# Mutating an antibody Fv against a Brevibacillus DUF3055 protein

The surface in question was a mostly helical patch on a DUF3055 domain-containing protein from Brevibacillus, mixing acidic and small polar side chains with a few basic and hydrophobic ones. The binder was an antibody Fv.

Target sequence: MTFDYLYDQSENLFSRFITFATEKHRYDLAFFYSQHFDGKSIVLSLQNMRAALLSSEDISHDDSWVRSLEVPQEDVDIVSSFLAKTLSTLFKHDDLD

Starting Fv: VH: QVQLLESGAELARPGASVKLSCKASGYILTSYYMQWVRQRPGQGLEWIGAINIKSGFIRYSQKFKGKATLTADTSSSTASMQLSSLASEDSAVYYCARRSDNVAYWGQGTSVTVSS VL: DIQMTQSPSSLSASLGGKVTITCKANQDIVKFLAWYQHKPGKGPRLLIYYASNLASGISSRFSGSGSGRDYSFSISNLEPEDAATYYCLQYLHIKWTFGGGTKLEIK

Computed backbone of the complex, before any changes:
């Protein structure tokens, strides 16, 4: 049995792991940045293994991530603010040097 | 070219309701949120709320909860706002708007006049 | 909710001059701040986004700066068509907040 590579690249990524809580829920999130993601990051929920590819712009103008990450309706505003702030500052100069 | 086409001017009596509409055309933006804003005579811009015309998710300004009701029809790309229990303070120009980071589209505004 | 305090409420300035307007948020909005121009009978016009970036088709006579809670906006080389009311807008997420506005008159 054989197979052919159609695409095979490797890179070192910066990642960040943040745990926070609201009044009712806990969020354990992992963030991965790659040049392959066109300025976006993978946001992964470690609790349910669901992910979304997001930029801070996506948070400001869209809500598809609510379904993708299974964010309860009561937390949407709080998680929106957290993600917008985190994705806009995630890999600041100090974090990358 | 993206355009936002708002419904025509409304004249209403106190206590009545009106329904304003905003239809998006020429549409290739990735954002589905329609924003609603008003301006009373001599006053600044006030944010009313927003609705995702695809998912139906809604956000309201606390001031406008109970006053404004947002709806959307995904098949026609139309957002609507119903204003209830109208008072003279609701006389204003009402705008719909959409934007991405570097581009914004606004309707020309719908005038609502509430007179006794 | 996020509150925006804009000042001054009005300005009068001469052709060719420069004006500066400020907005302060009650919390860090991480540069998610836009500046709009609004003239009677027209919809608002986006000038600046992300605190300092010019919107598509906007003259470099308009500029913005700031971070955190404190933001400013300037118009240089004032022209007659700059007479308008200017608003800041925070857009950290879907819920918007406008500043109170600044009416600019050109004398």
């Amino acid at each position: 049995m054989t197979f052919d590579y159609l695409y095979d690249q490797s890179e070192n990524l910066f990642s960040r792991f943040i745990t926070f809580a609201t009044e009712k829920h806990r969020y354990d999130l992992a963030f991965f940045y790659s040049q392959h993601f066109d300025g976006k990051s993978i946001v992964l929920s470690l609790q349910n293994m669901r992910a979304a590819l997001l930029s801070s712009e996506d948070i400001s103008h869209d809500d598809s991530w609510v379904r993708s990450l299974e964010v309860p309706q009561e937390d949407v505003d709080i998680v929106s603010s957290f993600l917008a702030k985190t994705l806009s500052t995630l890999f600041k100069h100090d974090d990358l040097d | 070219q993206v355009q936002l086409l708002e419904s025509g001017a409304e004249l209403a009596r106190p206590g009545a309701s009106v329904k304003l509409s905003c239809k998006a055309s020429g549409y290739i933006l990735t954002s589905y949120y329609m924003q609603w804003v008003r301006q009373r005579p001599g006053q600044g811009l006030e944010w009313i709320g927003a609705i995702n015309i695809k998912s139906g998710f809604i956000r309201y300004s606390q001031k406008f909860k109970g006053k404004a009701t947002l709806t959307a029809d995904t098949s026609s790309s139309t957002a609507s706002m119903q204003l209830s229990s109208l008072a003279s303070e609701d006389s204003a120009v009402y705008y719909c708007a959409r934007r991405s980071d570097n581009v914004a589209y606004w309707g020309q505004g719908t005038s609502v006049t509430v007179s006794s | 909710d996020i509150q925006m305090t804009q000042s001054p409420s009005s300005l009068s300035a001469s052709l060719g001059g420069k004006v500066t307007i400020t907005c302060k948020a009650n919390q860090d909005i991480v540069k998610f701040l836009a500046w709009y121009q609004h003239k009677p009978g027209k919809g608002p016009r986006l000038l600046i986004y992300y605190a300092s970036n010019l919107a598509s088709g906007i003259s470099s006579r308009f500029s913005g700066s700031g971070s955190g809670r404190d933001y400013s906006f300037s118009i240089s080389n004032l022209e007659p068509e700059d007479a308008a009311t200017y608003y800041c807008l925070q857009y950290l997420h879907i819920k918007w907040t406008f500043g109170g506005g600044t009416k600019l008159e050109i004398k």

All structures and binding effects described here were computed, not measured. H: and L: mark the binder's heavy and light chains, each numbered sequentially rather than by an antibody scheme; unprefixed residues belong to the target. Each trial was built on and compared with the template, the best design so far. The first template, the starting Fv, could not be placed reliably on the target.

## Trial 1: H:serine 55 to arginine, L:leucine 92 to aspartate

Predicted binding for this pair fell below the template's. The mutations put a positive charge in CDR-H2 and a negative one in CDR-L3, but placement stayed uncertain, leaving no contacts to interpret.

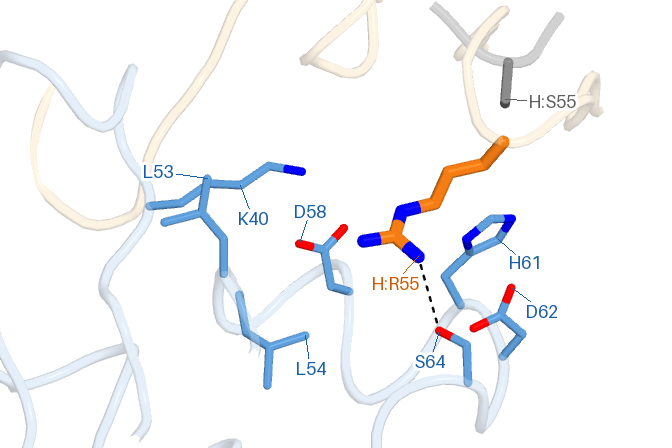
H:serine 55 to arginine near Asp58, His61 and Asp62, with the old binder laid onto the new pose (old side chain gray, new orange, target residues blue). Each close-up shows one of several predicted models, with close polar atoms joined by dashes; the text follows the consensus of the predictions, so the two can differ.

## Trial 2: H:aspartate 101 to asparagine

This mutation was predicted to weaken binding. It removed a CDR-H3 charge while preserving side-chain shape, and the binding mode remained unresolved.

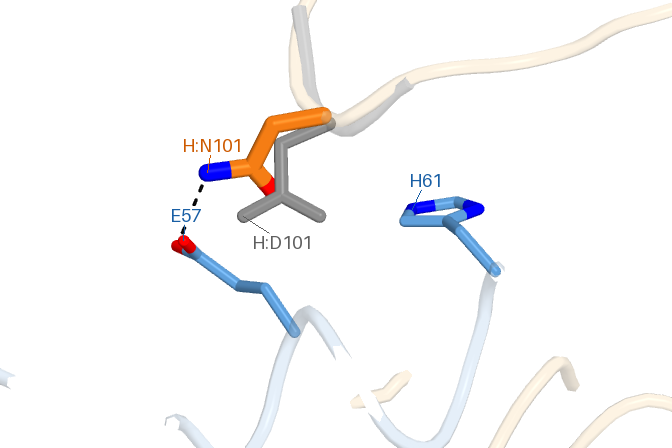
H:aspartate 101 to asparagine, with Glu57 and His61.

## Trial 3: H:tyrosine 33 to proline, L:tyrosine 91 to tryptophan

Carrying these mutations, the Fv formed a weaker modelled interaction. Proline removed an aromatic ring from CDR-H1 and tryptophan enlarged one in CDR-L3; neither effect could be traced to contacts.

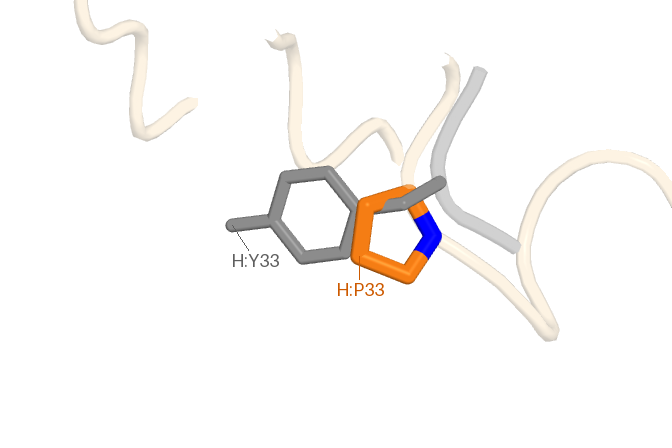
H:tyrosine 33 to proline, with the old binder laid onto the new pose and no target residue close enough to draw.

## Trial 4: H:serine 100 to leucine

The computed result was a loss against the template. A greasy side chain replaced a small polar one in CDR-H3, and the Fv still found no dependable orientation.

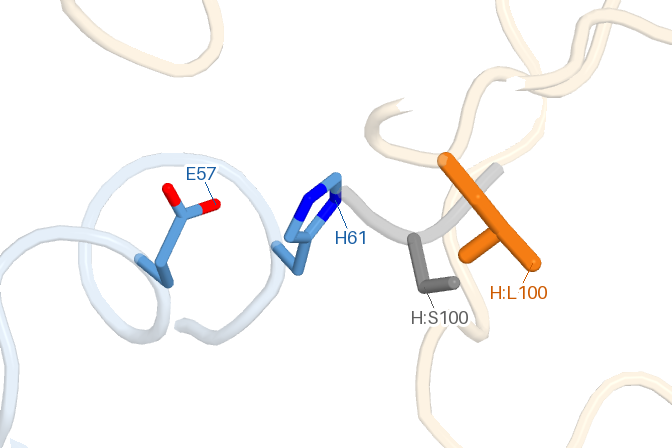
H:serine 100 to leucine, with Glu57 and His61.

## Trial 5: H:phenylalanine 57 to isoleucine, L:phenylalanine 32 to leucine

These mutations were expected to weaken binding. Both traded flat rings for branched aliphatic groups, in CDR-H2 and CDR-L1, but the models were too uncertain to show whether shape was responsible.

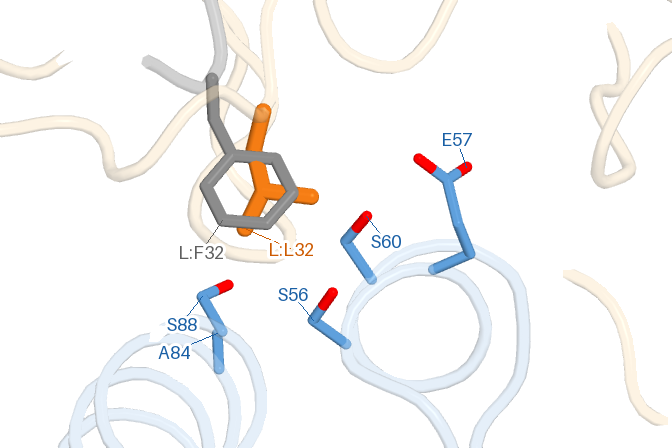
L:phenylalanine 32 to leucine, with Ser56, Glu57, Ser60, Ala84 and Ser88.

## Trial 6: L:tyrosine 50 to methionine, L:lysine 95 to serine

This variant's predicted interaction was weaker than the template's. CDR-L2 gave up a phenolic ring and CDR-L3 a positive charge, again without a trustworthy interface to inspect.

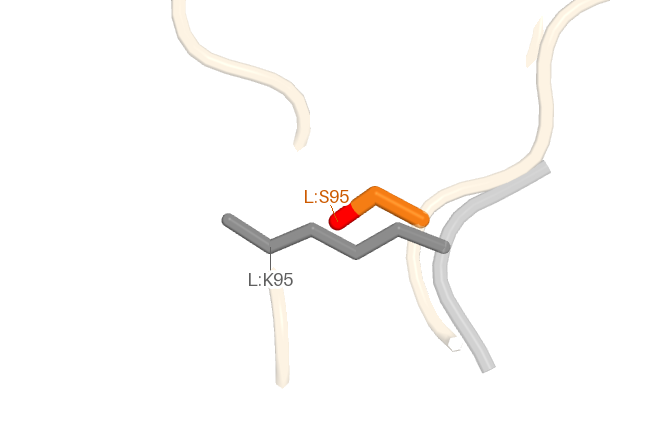
L:lysine 95 to serine, with the old binder laid onto the new pose and no target residue within drawing range.

## Trial 7: H:arginine 59 to glycine, H:aspartate 101 to glutamate

Computed binding declined with this pair. CDR-H2 lost a long basic side chain and the CDR-H3 acid grew by one carbon. Docking remained ambiguous, so the starting Fv stayed the template.

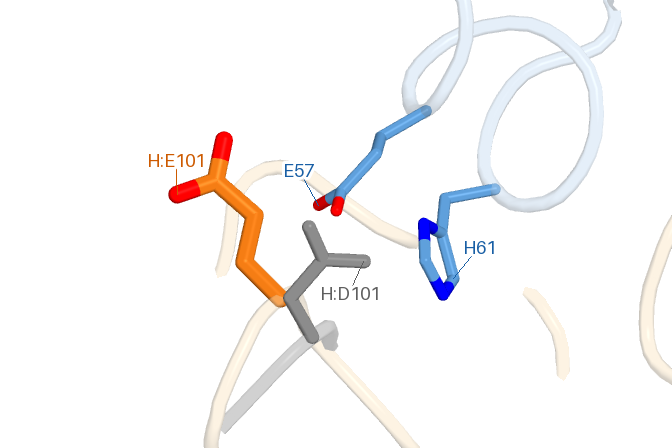
H:aspartate 101 to glutamate, with Glu57 and His61.

## Trial 8: L:valine 30 to alanine, L:histidine 93 to asparagine

These mutations were predicted to strengthen binding, and the variant became the template. The Fv now adopted a defined pose: L:Ala30 in CDR-L1 rested against Lys85, and L:Asn93 in CDR-L3 hydrogen-bonded to Ser80 and Ser81. Smaller side chains may have let the light chain settle against this helix, with the amide suiting its serines, though the two contributions could not be separated.

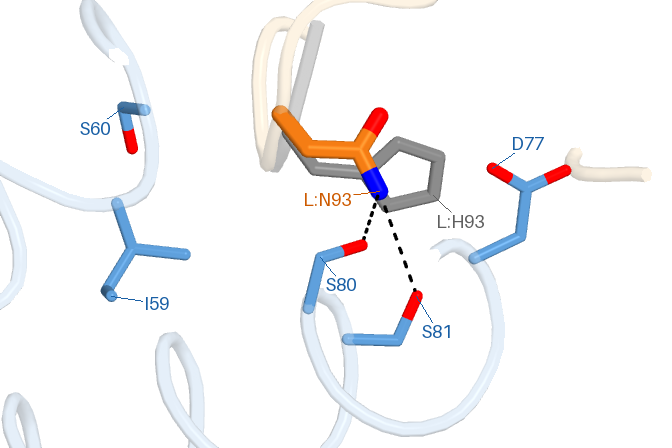
L:histidine 93 to asparagine, with Ser60, Asp77, Ser80 and Ser81.

## Trial 9: H:asparagine 52 to histidine, H:arginine 99 to threonine

This variant's modelled interaction was far weaker, and the pose became unreliable. In the template, H:Asn52 in CDR-H2 had hydrogen-bonded to Asp62 and Asp63, while H:Arg99 in CDR-H3 lay against His61. Disturbing two neighboring anchors at once plausibly explained the drop.

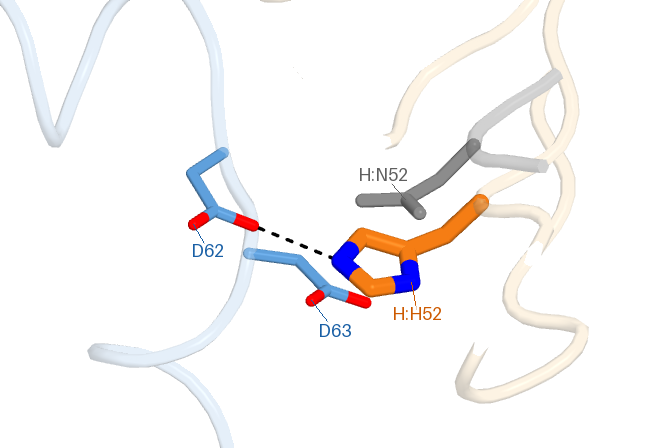
H:asparagine 52 to histidine, with Asp62 and Asp63.

## Trial 10: H:isoleucine 58 to threonine

The predicted result was a gain, and the mutation was carried forward. Neither side chain at this CDR-H2 position touched the target consistently. Elsewhere, H:Tyr32 gained contact with Asp62 while L:Tyr91 lost contact with His61. The benefit was presumably indirect, and the contacts did not clearly explain it.

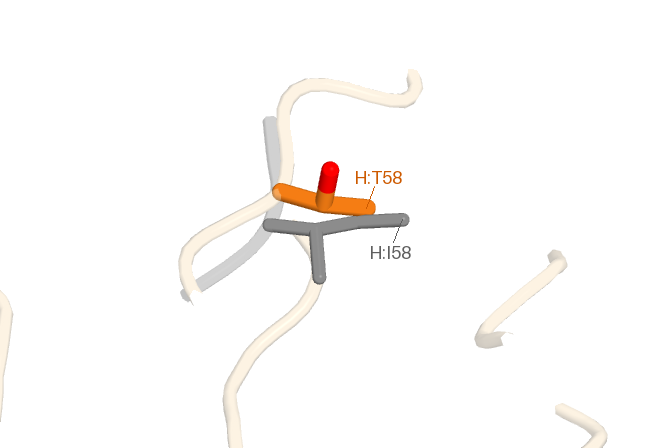
H:isoleucine 58 to threonine, with no target residue near enough to draw.

## Trial 11: H:isoleucine 53 to proline

Proline here was predicted to weaken binding. Neither residue made a persistent target contact, yet H:Ser31 came off His61, and H:Tyr32 lost both its main-chain hydrogen bond to His61 and its contact with Asp62. Constraining the CDR-H2 backbone may have displaced the adjacent CDR-H1.

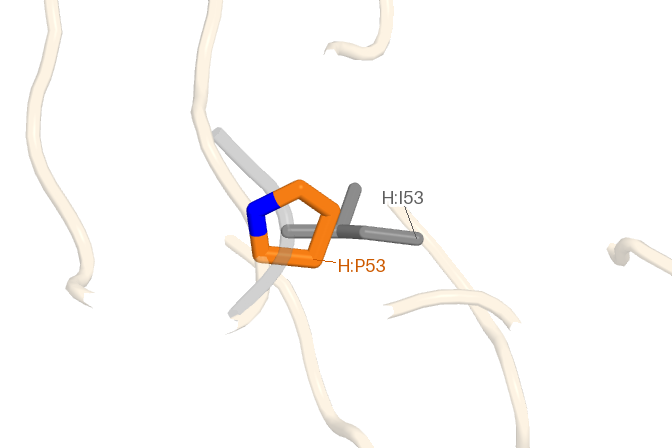
H:isoleucine 53 to proline, with no target residue in drawing range.

## Trial 12: H:tyrosine 33 to lysine, L:leucine 92 to asparagine

With these mutations, the computed interaction was much weaker and no longer had a settled geometry. H:Tyr33 had covered Ser60, His61 and Asp62, and L:Leu92 had leaned on Ser81 and Lys85. The polar replacements probably gave up useful packing on both sides of the site, despite the acids available to lysine.

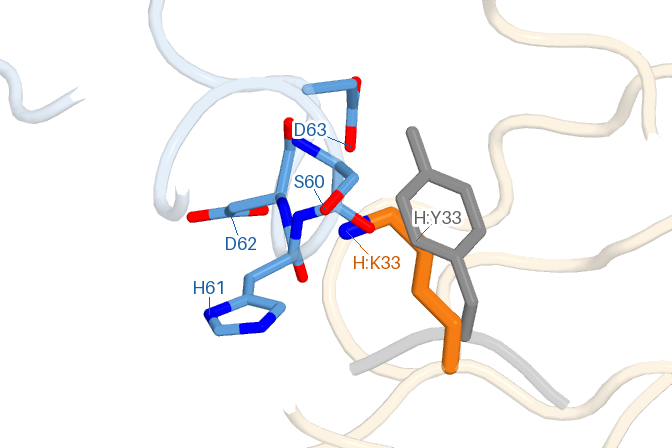
H:tyrosine 33 to lysine, with the variant laid onto the earlier design's pose beside Ser60, His61, Asp62 and Asp63.

## Trial 13: H:tyrosine 33 to phenylalanine, H:lysine 54 to glycine

Predicted binding improved, making this variant the template. Where tyrosine had covered Ser60 through Asp62, H:Phe33 covered His61 through Asp63 and formed a main-chain hydrogen bond with His61. H:Tyr32 lost its own such bond but gained packing against Glu57 and His61, and H:Arg99 also met His61. The H:Ser31 contact with His61 and a hydrogen bond between L:Asp28 and Lys85 disappeared.

Position H:54 had no lasting target contact before or after. Removing the hydroxyl may have reseated the ring, or glycine may have relaxed CDR-H2; neither was tested alone.

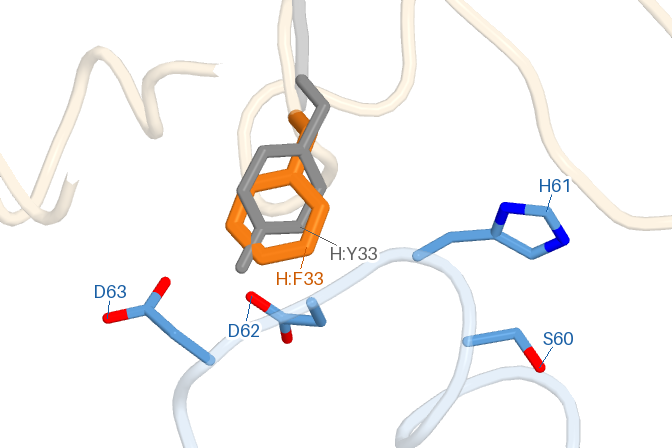
H:tyrosine 33 to phenylalanine, with Ser60, His61, Asp62 and Asp63.

## Trial 14: H:phenylalanine 33 to valine, H:asparagine 52 to tyrosine

This pair was predicted to weaken binding sharply. H:Val33 kept the main-chain bond and packing with His61 but no longer reached Asp62 or Asp63. H:Tyr52 lay against Asp63, Val66 and Val76, without asparagine's hydrogen bonds to the two aspartates. H:Tyr32 also lost its packing on Glu57, His61 and Asp62. New contacts from H:Ser31 to Ser64, and backbone hydrogen bonds linking H:Tyr32 and H:Ile53 with Asp63, apparently could not compensate.

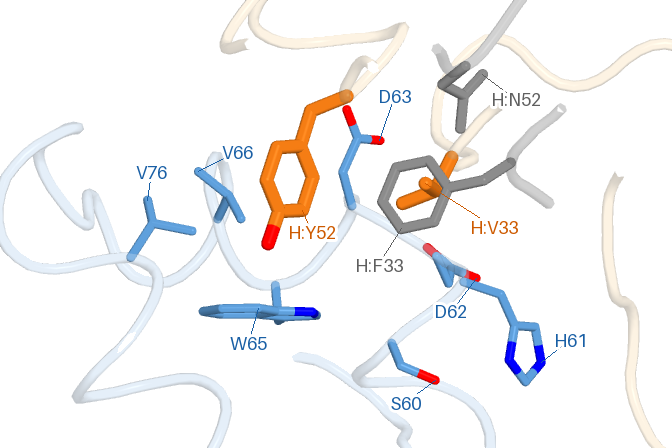
H:phenylalanine 33 to valine and H:asparagine 52 to tyrosine, with Ser60 through Asp63, Trp65, Val66 and Val76.

## Trial 15: H:serine 100 to lysine

Carrying lysine, the Fv formed a far weaker modelled interaction. Serine had only grazed Glu57 and His61, and lysine held no stable contact, even with that glutamate nearby. H:Tyr32 left Glu57 and Asp62, and H:Asn52 lost its bond to Asp62, although L:Asp28 regained Lys85. Since leucine had also fared worse here, the position may have little room for bulk.

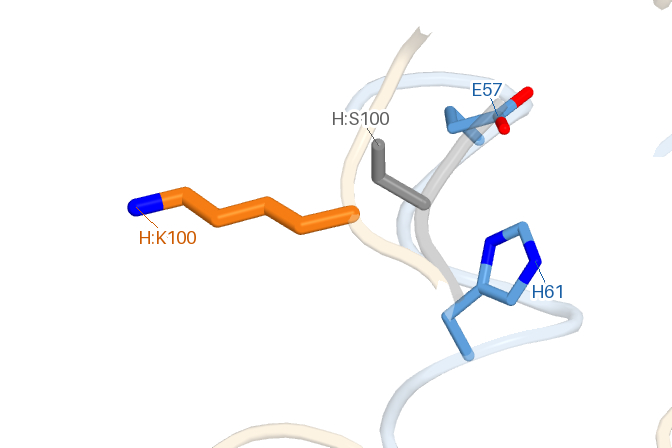
H:serine 100 to lysine, with Glu57 and His61.

## Trial 16: L:tyrosine 91 to glycine

The computed result was a large loss. The tyrosine had pressed against Ser60 and His61, whereas glycine merely brushed Ser60. The L:Asp28 bond to Lys85 returned, but H:Tyr32 lost Glu57 and Asp62, and H:Asp101 lost its backbone hydrogen bond with Glu57. This ring therefore seemed to support heavy-chain contacts as well as its own.

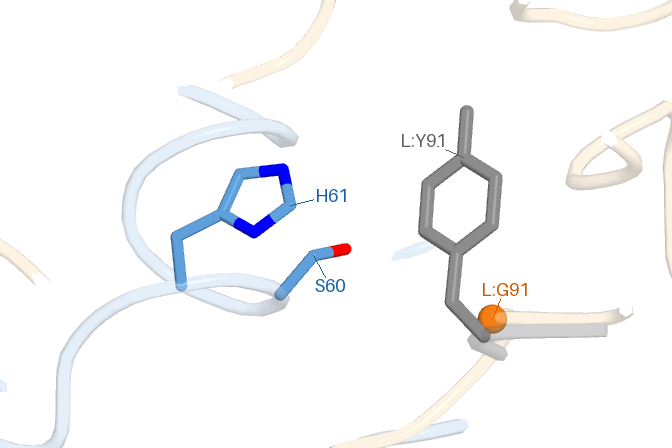
L:tyrosine 91 to glycine, with Ser60 and His61.

## Trial 17: H:serine 55 to histidine, H:aspartate 101 to phenylalanine

These mutations were expected to weaken binding greatly, and the Fv could no longer be positioned with confidence. H:Ser55 had hydrogen-bonded to Asp63. H:Asp101 had hydrogen-bonded to His61 and made packing and backbone contacts with Glu57, despite their like charges. Two bulky rings probably could not reproduce this close polar fit.

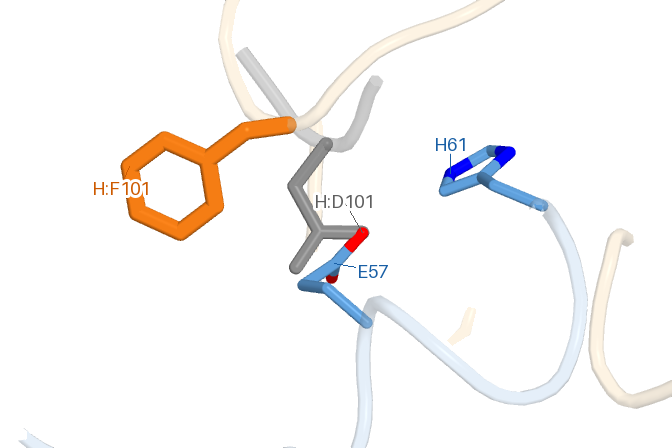
H:aspartate 101 to phenylalanine, with Glu57 and His61.

## The best design

The trial 13 variant was best overall, with far stronger predicted binding than the start and a confidently modelled interface. It carried L:Ala30, L:Asn93, H:Thr58, H:Phe33 and H:Gly54.

Final Fv: VH: QVQLLESGAELARPGASVKLSCKASGYILTSYFMQWVRQRPGQGLEWIGAINIGSGFTRYSQKFKGKATLTADTSSSTASMQLSSLASEDSAVYYCARRSDNVAYWGQGTSVTVSS VL: DIQMTQSPSSLSASLGGKVTITCKANQDIAKFLAWYQHKPGKGPRLLIYYASNLASGISSRFSGSGSGRDYSFSISNLEPEDAATYYCLQYLNIKWTFGGGTKLEIK

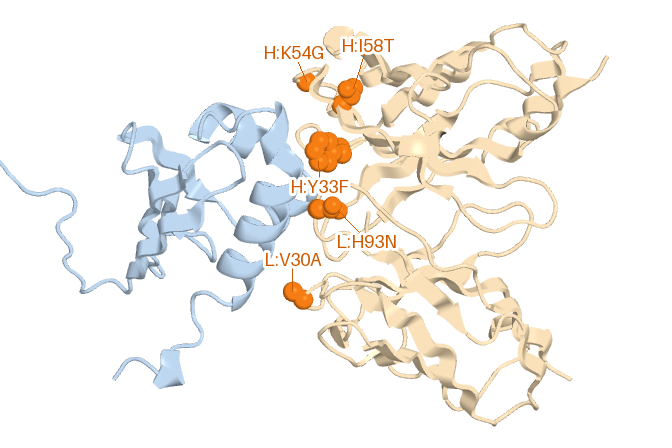
The whole final complex, with the target pale blue, the binder pale orange and side chains that differ from the start as orange spheres.

## What this target wants from a binder

The predictions favored aromatic packing around His61, supplied by H:Tyr32, H:Phe33 and L:Tyr91 and supported by H:Arg99. Beside it they favored compact hydrogen-bonding side chains: H:Asn52 for Asp62 and Asp63, H:Ser55 for Asp63, and H:Asp101 for His61. H:Phe57 extended the packing over Asp63 and Val66.

Along the neighboring helix, the model paired Asp77 with two bases, H:Arg59 and L:Lys95. Nonpolar L:Ile94, L:Leu92, L:Ala30 and L:Phe32 covered Ser80 through Ser88, and L:Tyr50 hydrogen-bonded to Ser88. L:Asn93 was retained, though its serine hydrogen bonds were not evident in the final interface.

Single mutations argued against bulk at H:100, proline at H:53, glycine at L:91 and, in the starting Fv, neutralizing H:Asp101. Paired mutations argued less directly against rings at H:52 and H:55, non-aromatic residues at H:33 and polar ones at L:92. Although the patch was acidic, no variant that added a lysine or arginine was predicted to bind better.